The target is a stress-response A/B barrel domain-containing protein from Coprobacillaceae.

Target sequence, possibly a single domain of the protein: MKHIIMVKFKDDIDNIDEIIDEIEVLFNKSVSIQGVSKVEIHQNIIHLPKRYDLMIVINMEKNSLLYFDNSDIHHIWKEKYGKYLSSKVIFDY

Starting antibody Fv, numbered sequentially along each chain (H: marks heavy, L: light, and unprefixed residues are the target's): VH: QVQLQESGPGLVKPSETLSLTCSVSGASIKIDGWIWIRQPAGKGLEWIGRFLYLQNSYYNPSLRSRVTMSVDTSKNQFSLKLTSVTAADTAVYYCARGLMSPSHRSYIDYWGQGTLVTVSS VL: DIQMTQSPATLSASVGDRVSITCRASQSIKNYLAWYQQKPGKAPKLLIYKASKLQSGVPSRFSGSGSGSEFTLTISSLQPDDFAIYYCQQSDSYPLTFGQGTKVEIK

The structures and binding outcomes described here are computed predictions, not measurements.

Trial 1 combines H:p.Tyr53Ala/H:p.Asn56Phe/H:p.Pro102Leu/L:p.Lys50Met. In CDR-H2, H:Tyr53 hydrogen-bonds to Asp72 and rests against Ile76, while H:Asn56 touches Val25. H:Pro102 in CDR-H3 meets Ile19 and Tyr84, and L:Lys50 in CDR-L2 forms a salt bridge with Asp14. The variant is predicted to bind far more weakly than the starting design, and it cannot be placed reliably on the target. Removing an aromatic ring, a hydrogen bond and a charge pair together may be too costly, though no single substitution can be blamed.

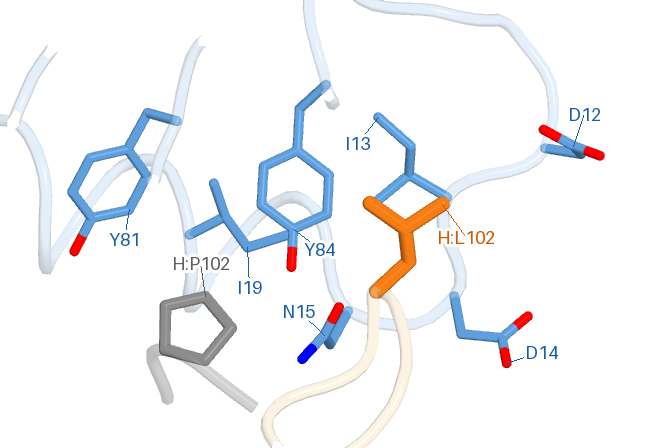
H:p.Pro102Leu is overlaid on the starting pose near Ile19 and Tyr84, with the old side chain gray, the new one orange and target residues blue. Throughout, dashed lines are the polar contacts of just the one model drawn; the text counts only contacts that most of the models share.

Trial 2 makes H:p.Arg105Thr, at a CDR-H3 residue that forms a salt bridge with Glu18. This is expected to reduce affinity sharply, and no dependable pose emerges. Threonine is short and neutral, so the likely cause is the loss of a positive charge that can reach this acidic helix.

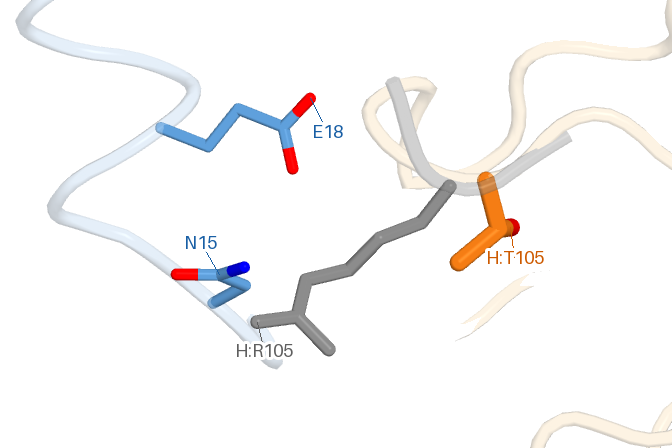
H:p.Arg105Thr is shown with Asn15 and Glu18.

Trial 3 tests H:p.Gln55Leu in CDR-H2. The glutamine lies against Val25 and Leu26 and hydrogen-bonds to Lys80, Tyr81 and the backbone of Glu22. Predicted affinity is essentially unchanged, and the starting design remains the current lead. Leucine contacts Glu22, Val25 and Leu26, while H:His104 gains a hydrogen bond to Glu18. Nonpolar packing seems to compensate for the glutamine's lost hydrogen bonds.

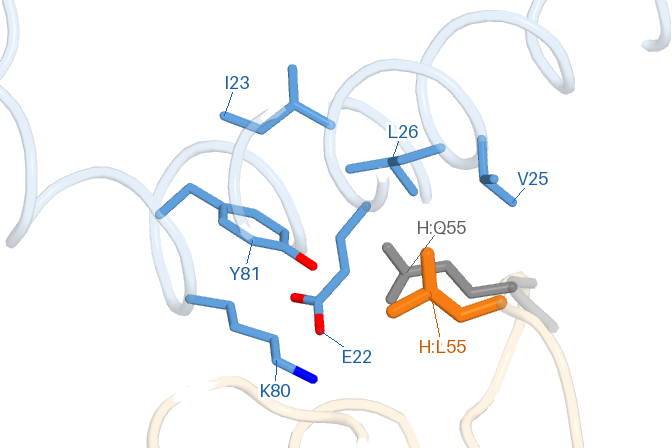
H:p.Gln55Leu is shown with Glu22, Val25, Leu26, Lys80 and Tyr81.

Trial 4 pairs H:p.Leu52Gln/H:p.His104Thr. H:Leu52 in CDR-H2 only grazes Lys80, and H:His104 in CDR-H3 leans on Glu18. The pair is computed to be favorable and becomes the current lead. H:Thr104 hydrogen-bonds to Glu18, while H:Gln52 brushes Lys80 and Tyr81. Nearby, H:Leu54 gains contact with Leu26, Lys29 and Ile73, as H:Gln55 loses Leu26 and Lys80 and H:Asn56 leaves Val25. The benefit could come from the hydroxyl meeting a carboxylate, the resettling of CDR-H2, or both.

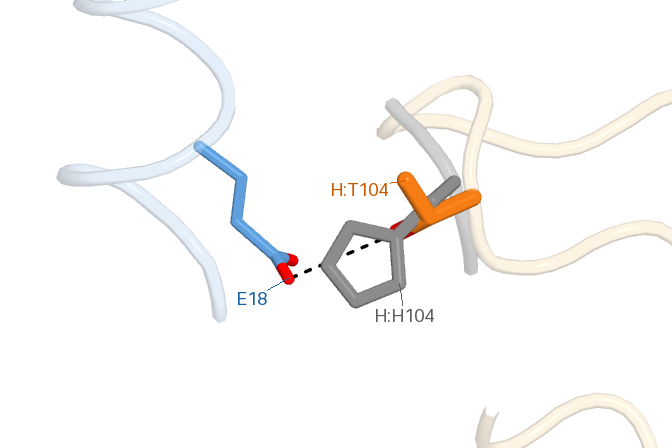
H:p.His104Thr is shown with Glu18.

Trial 5 introduces H:p.Ser103Asn in CDR-H3, where the serine's backbone hydrogen-bonds to Glu22. The calculation shows no real preference, so serine stays. Asparagine keeps that bond and adds some packing against Glu22. Because the bond comes from the main chain, either small polar residue can probably supply it.

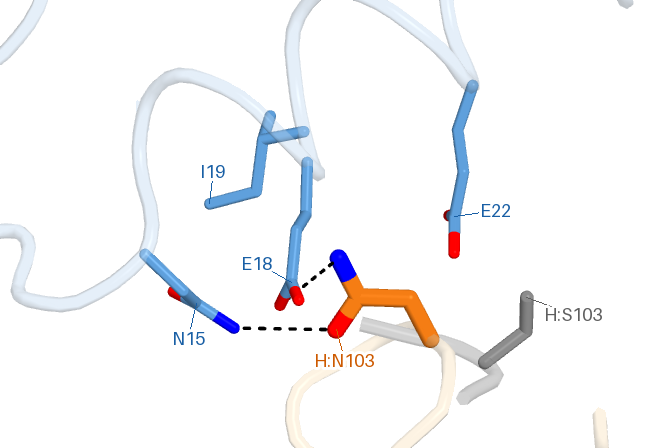
H:p.Ser103Asn is shown with Asn15, Glu18, Ile19 and Glu22.

Trial 6 makes H:p.Leu54Gln, replacing a CDR-H2 leucine nestled among Leu26, Lys29, Asp72 and Ile73. The substitution is strongly disfavored by the calculation, which finds no convincing bound arrangement. The leucine covers greasy surface where two target helices meet, and a polar amide would presumably shed water there without enough hydrogen bonding in return.

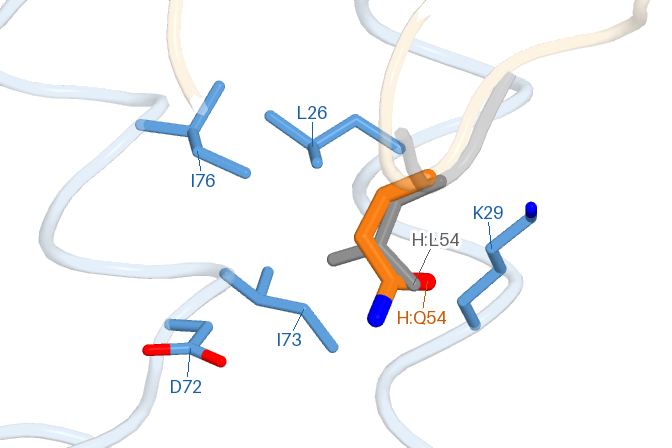
H:p.Leu54Gln is shown with Leu26, Lys29, Asp72, Ile73 and Ile76.

Trial 7 combines H:p.Ile31Val/H:p.Leu54Ile/H:p.Ser101Gln. H:Ile31 in CDR-H1 touches Glu79, H:Leu54 sits between the helices, and H:Ser101 in CDR-H3 skims Tyr84. The result is a poorer predicted binder than the current lead. H:Val31 and H:Gln101 keep their predecessors' contacts, but H:Ile54 meets only Lys29 and Ile76. H:Tyr53 loses Ile76, and H:Gln55 trades packing on Glu22 for Leu26. Isoleucine branches closer to the backbone and may fit less well than leucine, although the other substitutions could contribute.

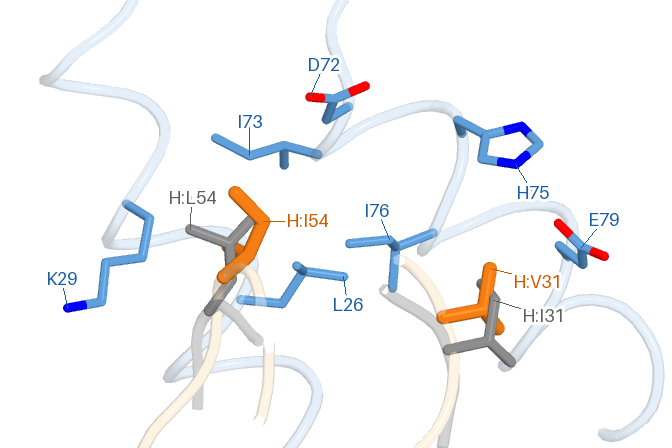
H:p.Leu54Ile and H:p.Ile31Val are shown with Leu26, Lys29, Ile76 and Glu79.

Trial 8 tests H:p.Met100Arg, at a CDR-H3 position with no lasting target contact. It is expected to enhance affinity, and the variant takes over as the current lead. Arginine forms salt bridges with Glu18 and Glu22. H:Pro102 also gains contact with Ile13 and a backbone hydrogen bond to Asn15, and H:Asn56 returns to Val25. The two glutamates lie one helical turn apart, so a long, positively charged side chain can engage both, which probably explains the gain.

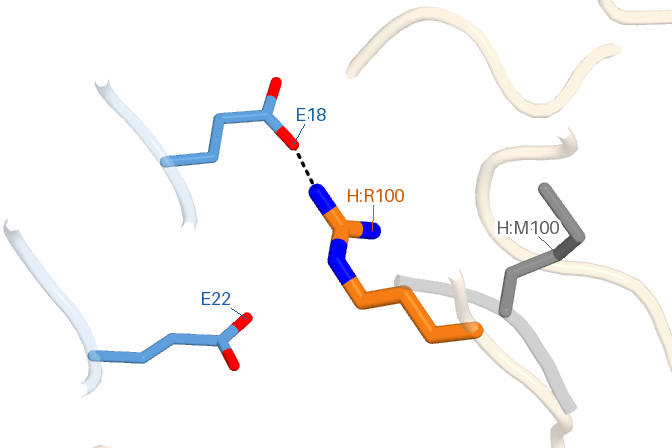
H:p.Met100Arg is shown with Glu18 and Glu22.

Trial 9 brings together H:p.Ile31Met/H:p.Ser101Gln/H:p.Arg105Tyr/L:p.Tyr32Trp. H:Ile31 touches Glu79, and H:Ser101 lies at the edge of Tyr84. H:Arg105 pairs with Glu18 and hydrogen-bonds to Asn15, as does L:Tyr32 in CDR-L1 with the same asparagine. This variant is predicted to bind more weakly. H:Met31 adds Ile76, H:Gln101 hydrogen-bonds to Asn15 and Tyr84, and L:Trp32 lies against Asp14 and Asn15. However, H:Tyr105 merely rests on Glu18, while H:Arg100 loses that glutamate and approaches the like-charged Lys83. H:Pro102 also leaves Ile13 and Asn15. Lost charge pairing at Glu18 plausibly outweighs the added contacts.

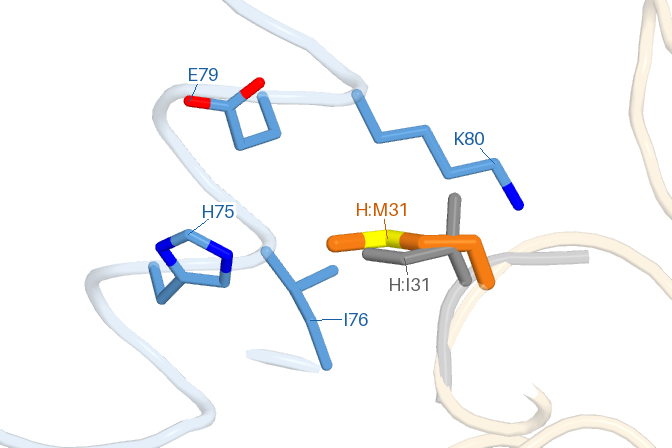
H:p.Ile31Met is shown with His75, Ile76, Glu79 and Lys80.

Trial 10 applies H:p.Ile31Trp/H:p.Tyr53Arg/H:p.Gln55Met. H:Ile31 meets Glu79, H:Tyr53 engages Asp72 and Ile76, and H:Gln55 touches Val25 and hydrogen-bonds to Tyr81 and the Glu22 backbone. The set is computed to be highly unfavorable, leaving the pose uncertain. Tryptophan may crowd the helix, and arginine may cover Ile76 less well than an aromatic ring, but these effects cannot be separated.

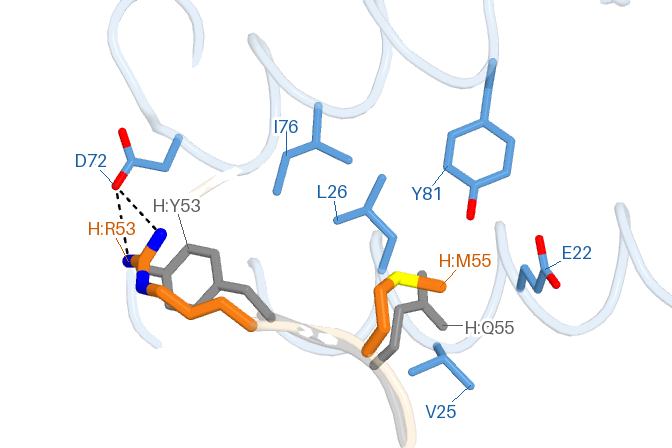
H:p.Gln55Met and H:p.Tyr53Arg are shown with Glu22, Val25, Asp72, Ile76 and Tyr81.

Trial 11 returns to H:p.Gln55Leu, now in a lead whose glutamine contacts Glu22, Val25 and Tyr81. The substitution is computed to be roughly neutral and is not kept. Leucine lies against Glu22, Val25 and Leu26, and H:Ile31 gains Ile76, but H:Leu54 withdraws from Leu26 and Lys29. The adjacent leucines appear to redistribute contact with little net benefit.

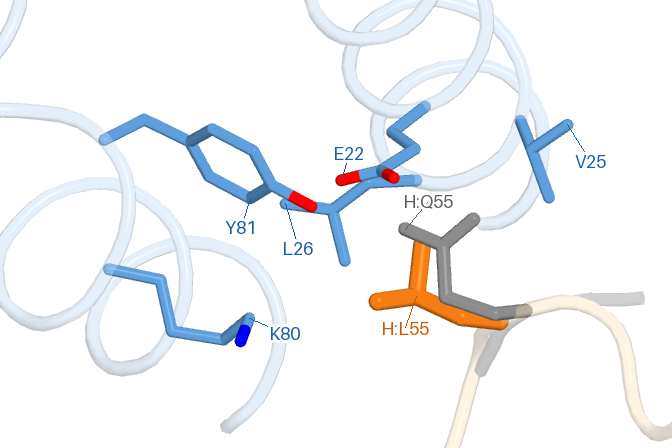
H:p.Gln55Leu is shown with Glu22, Val25, Leu26 and Tyr81.

Trial 12 combines H:p.Gln52His/H:p.Gln55Leu/H:p.Ser101Thr/L:p.Asn31Lys. H:Gln52 and H:Ser101 lightly touch Lys80 and Tyr84, respectively. H:Gln55 contacts Glu22, Val25 and Tyr81, while L:Asn31 in CDR-L1 has no stable partner. The combination is a much poorer predicted binder. H:Leu55 meets Glu22, Leu26 and Lys80, and the other new residues make only glancing contacts. H:Arg100 loses Glu18, H:Tyr53 loses Ile76, H:Leu54 loses Lys29, and H:Arg50 sits close to the like-charged Lys80. Since leucine alone is neutral at H:55, the other substitutions, or their combination with it, probably disturb the fit.

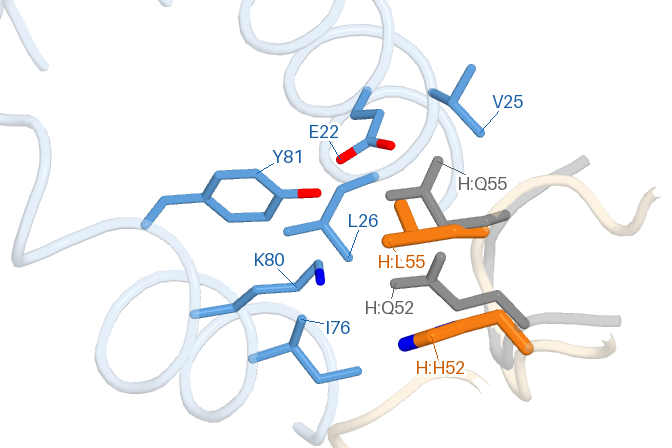
H:p.Gln55Leu and H:p.Gln52His are shown with Glu22, Leu26, Ile76 and Lys80.

Trial 13 makes H:p.Gly33Asp/H:p.Gln55Leu/H:p.Ser101Thr/H:p.Ser103Arg. H:Gly33 in CDR-H1 has no consistent contact, and H:Gln55 still meets Glu22, Val25 and Tyr81. H:Ser101 grazes Tyr84, and H:Ser103 now just reaches Asp14. The variant is predicted to bind more tightly, and all four substitutions enter the current lead. H:Asp33 forms a salt bridge with Lys80, H:Arg103 rests against Asp12, and H:Leu55 covers Glu22, Val25 and Leu26, while H:Thr101 stays peripheral. Elsewhere, H:Arg50 pairs with Glu18, and H:Ile31 gains Ile76 and a backbone hydrogen bond to Lys80, though contacts with Ile13 and Lys29 lapse. Better charge matching is a reasonable explanation, but it cannot be credited to one substitution.

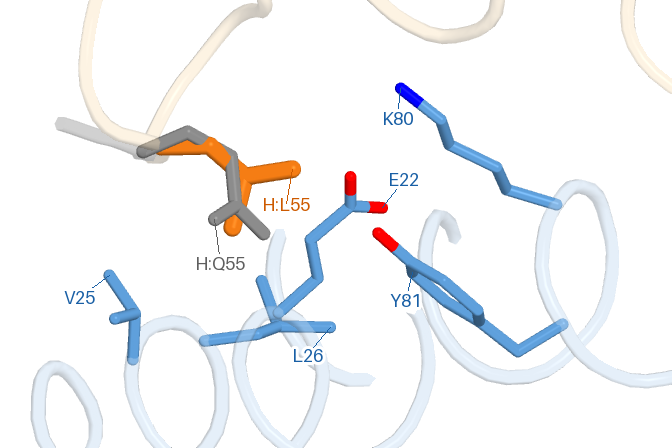
H:p.Gln55Leu is shown with Glu22, Val25, Leu26, Lys80 and Tyr81.

Trial 14 tests H:p.Ser57Asn/H:p.Gly98Leu/L:p.Asp92Tyr, in CDR-H2, CDR-H3 and CDR-L3, respectively. None of the original residues keeps in contact with the target. The set is favored by the calculation and becomes the current lead. The replacements make no persistent contact either, and H:Ile31 loses its backbone bond to Lys80, so the contacts do not explain the gain. Altered loop shape, or less negative charge near an acidic target, is only a possibility.

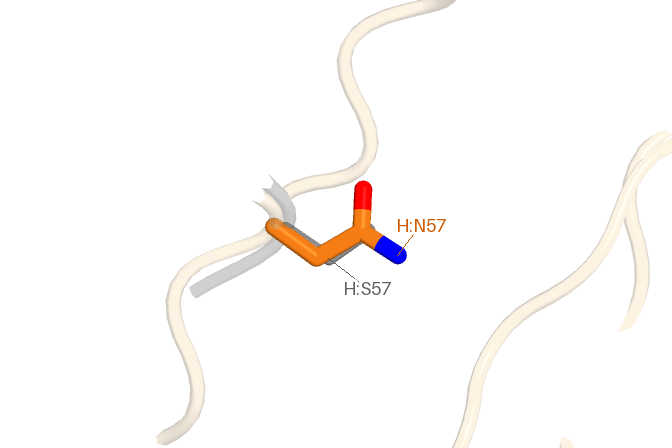
H:p.Ser57Asn is shown, with no target residue near enough to be drawn.

Trial 15 introduces H:p.Leu55Phe, where leucine lies across Glu22, Val25 and Leu26. This is expected to reduce affinity. Phenylalanine keeps Glu22 and Val25 but loses Leu26, while H:Leu54 gains packing and a backbone hydrogen bond at Lys29. A site that accepts both glutamine and leucine may have too little room for a rigid ring.

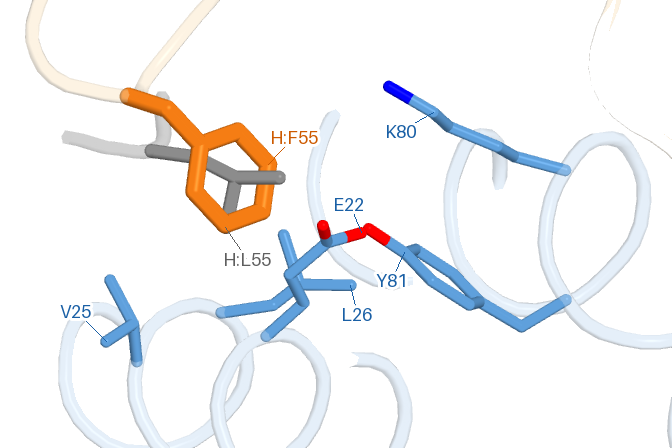
H:p.Leu55Phe is shown with Glu22, Val25 and Leu26.

Trial 16 pairs H:p.Gln52His/L:p.Tyr94Lys. H:Gln52 now hydrogen-bonds to Glu22, and L:Tyr94 in CDR-L3 brushes Glu18. The pair is disfavored by the calculation. Histidine gives up the bond and lies against Ile76 and Lys80, while H:Tyr53 loses Ile76. L:Lys94 forms a salt bridge with Glu18, but H:Arg50 loses its own. The lysine thus seems to replace a charge pair without adding one, and extra packing elsewhere apparently fails to offset the losses.

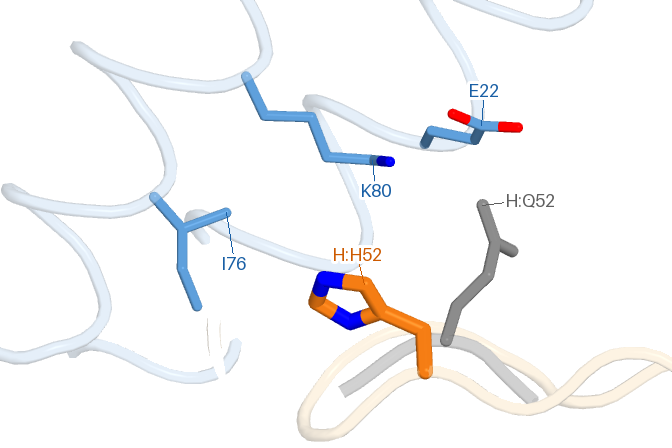
H:p.Gln52His is shown with Glu22, Ile76 and Lys80.

Trial 17 makes H:p.Pro102Arg. The proline rests against Lys83 and Tyr84 and shares a main-chain hydrogen bond with Asp14. Predicted affinity stays about level, so proline is retained. Arginine keeps the Asp14 bond and Tyr84 contact, touches Ile13 and forms a salt bridge with Asp12. It also leaves Lys83 and presses against the positive Lys10, so attraction and repulsion may roughly cancel.

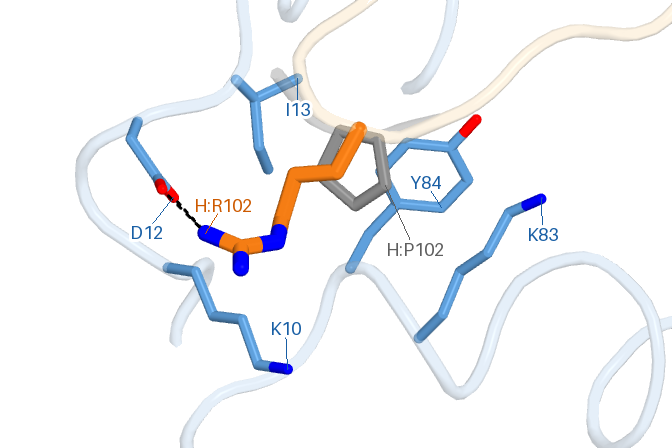
H:p.Pro102Arg is shown with Lys10, Asp12, Ile13, Lys83 and Tyr84.

The best design overall is the lead from trial 14, which carries the substitutions of trials 4, 8, 13 and 14. It has a confidently modelled interface and is predicted to bind far more tightly than the starting design.

Its sequence is: VH: QVQLQESGPGLVKPSETLSLTCSVSGASIKIDDWIWIRQPAGKGLEWIGRFQYLLNNYYNPSLRSRVTMSVDTSKNQFSLKLTSVTAADTAVYYCARLLRTPRTRSYIDYWGQGTLVTVSS VL: DIQMTQSPATLSASVGDRVSITCRASQSIKNYLAWYQQKPGKAPKLLIYKASKLQSGVPSRFSGSGSGSEFTLTISSLQPDDFAIYYCQQSYSYPLTFGQGTKVEIK

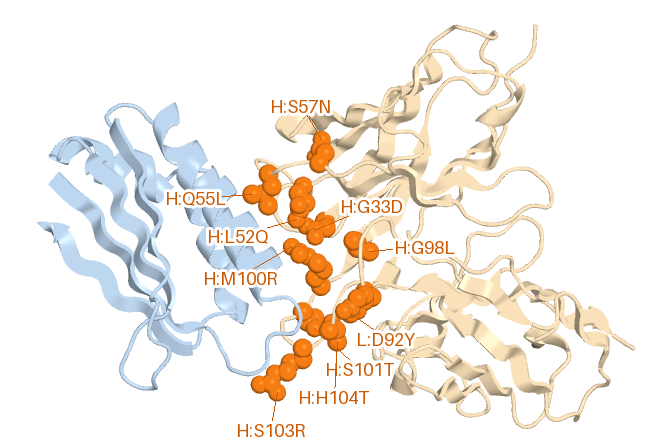
The final complex shows the target in pale blue, the binder in pale orange and the side chains that differ from the start as orange spheres.

The predictions favor a binder that matches this target's charges while covering the nonpolar surface between its helices. Glu18 and Glu22 call for long, positive side chains and hydrogen-bond donors, supplied by H:Arg100, H:Arg50 and H:Gln52. H:Arg105 is also worth keeping: both variants that replace it fare worse, although its salt bridge is not among the final contacts. Further charge pairs join H:Asp33 to Lys80, H:Lys30 to Asp72 and L:Lys50 to Asp14. Around the loop bearing Asp12 and Asp14, H:Arg103, L:Tyr32 and the backbone of H:Pro102 complete the contact.

On the nonpolar side, the calculations favor leucine at H:54 and retain H:Ile31 and H:Tyr53 against Ile76, with the tyrosine also hydrogen-bonding to Asp72. Over Val25 and Leu26, H:55 suits a medium-sized residue such as leucine or glutamine. They argue against a polar amide at H:54, a bulky ring at H:55 and, less certainly because it is never tested alone, histidine at H:52. A new charge is expected to offer little if it displaces an existing salt bridge or lands beside a like charge.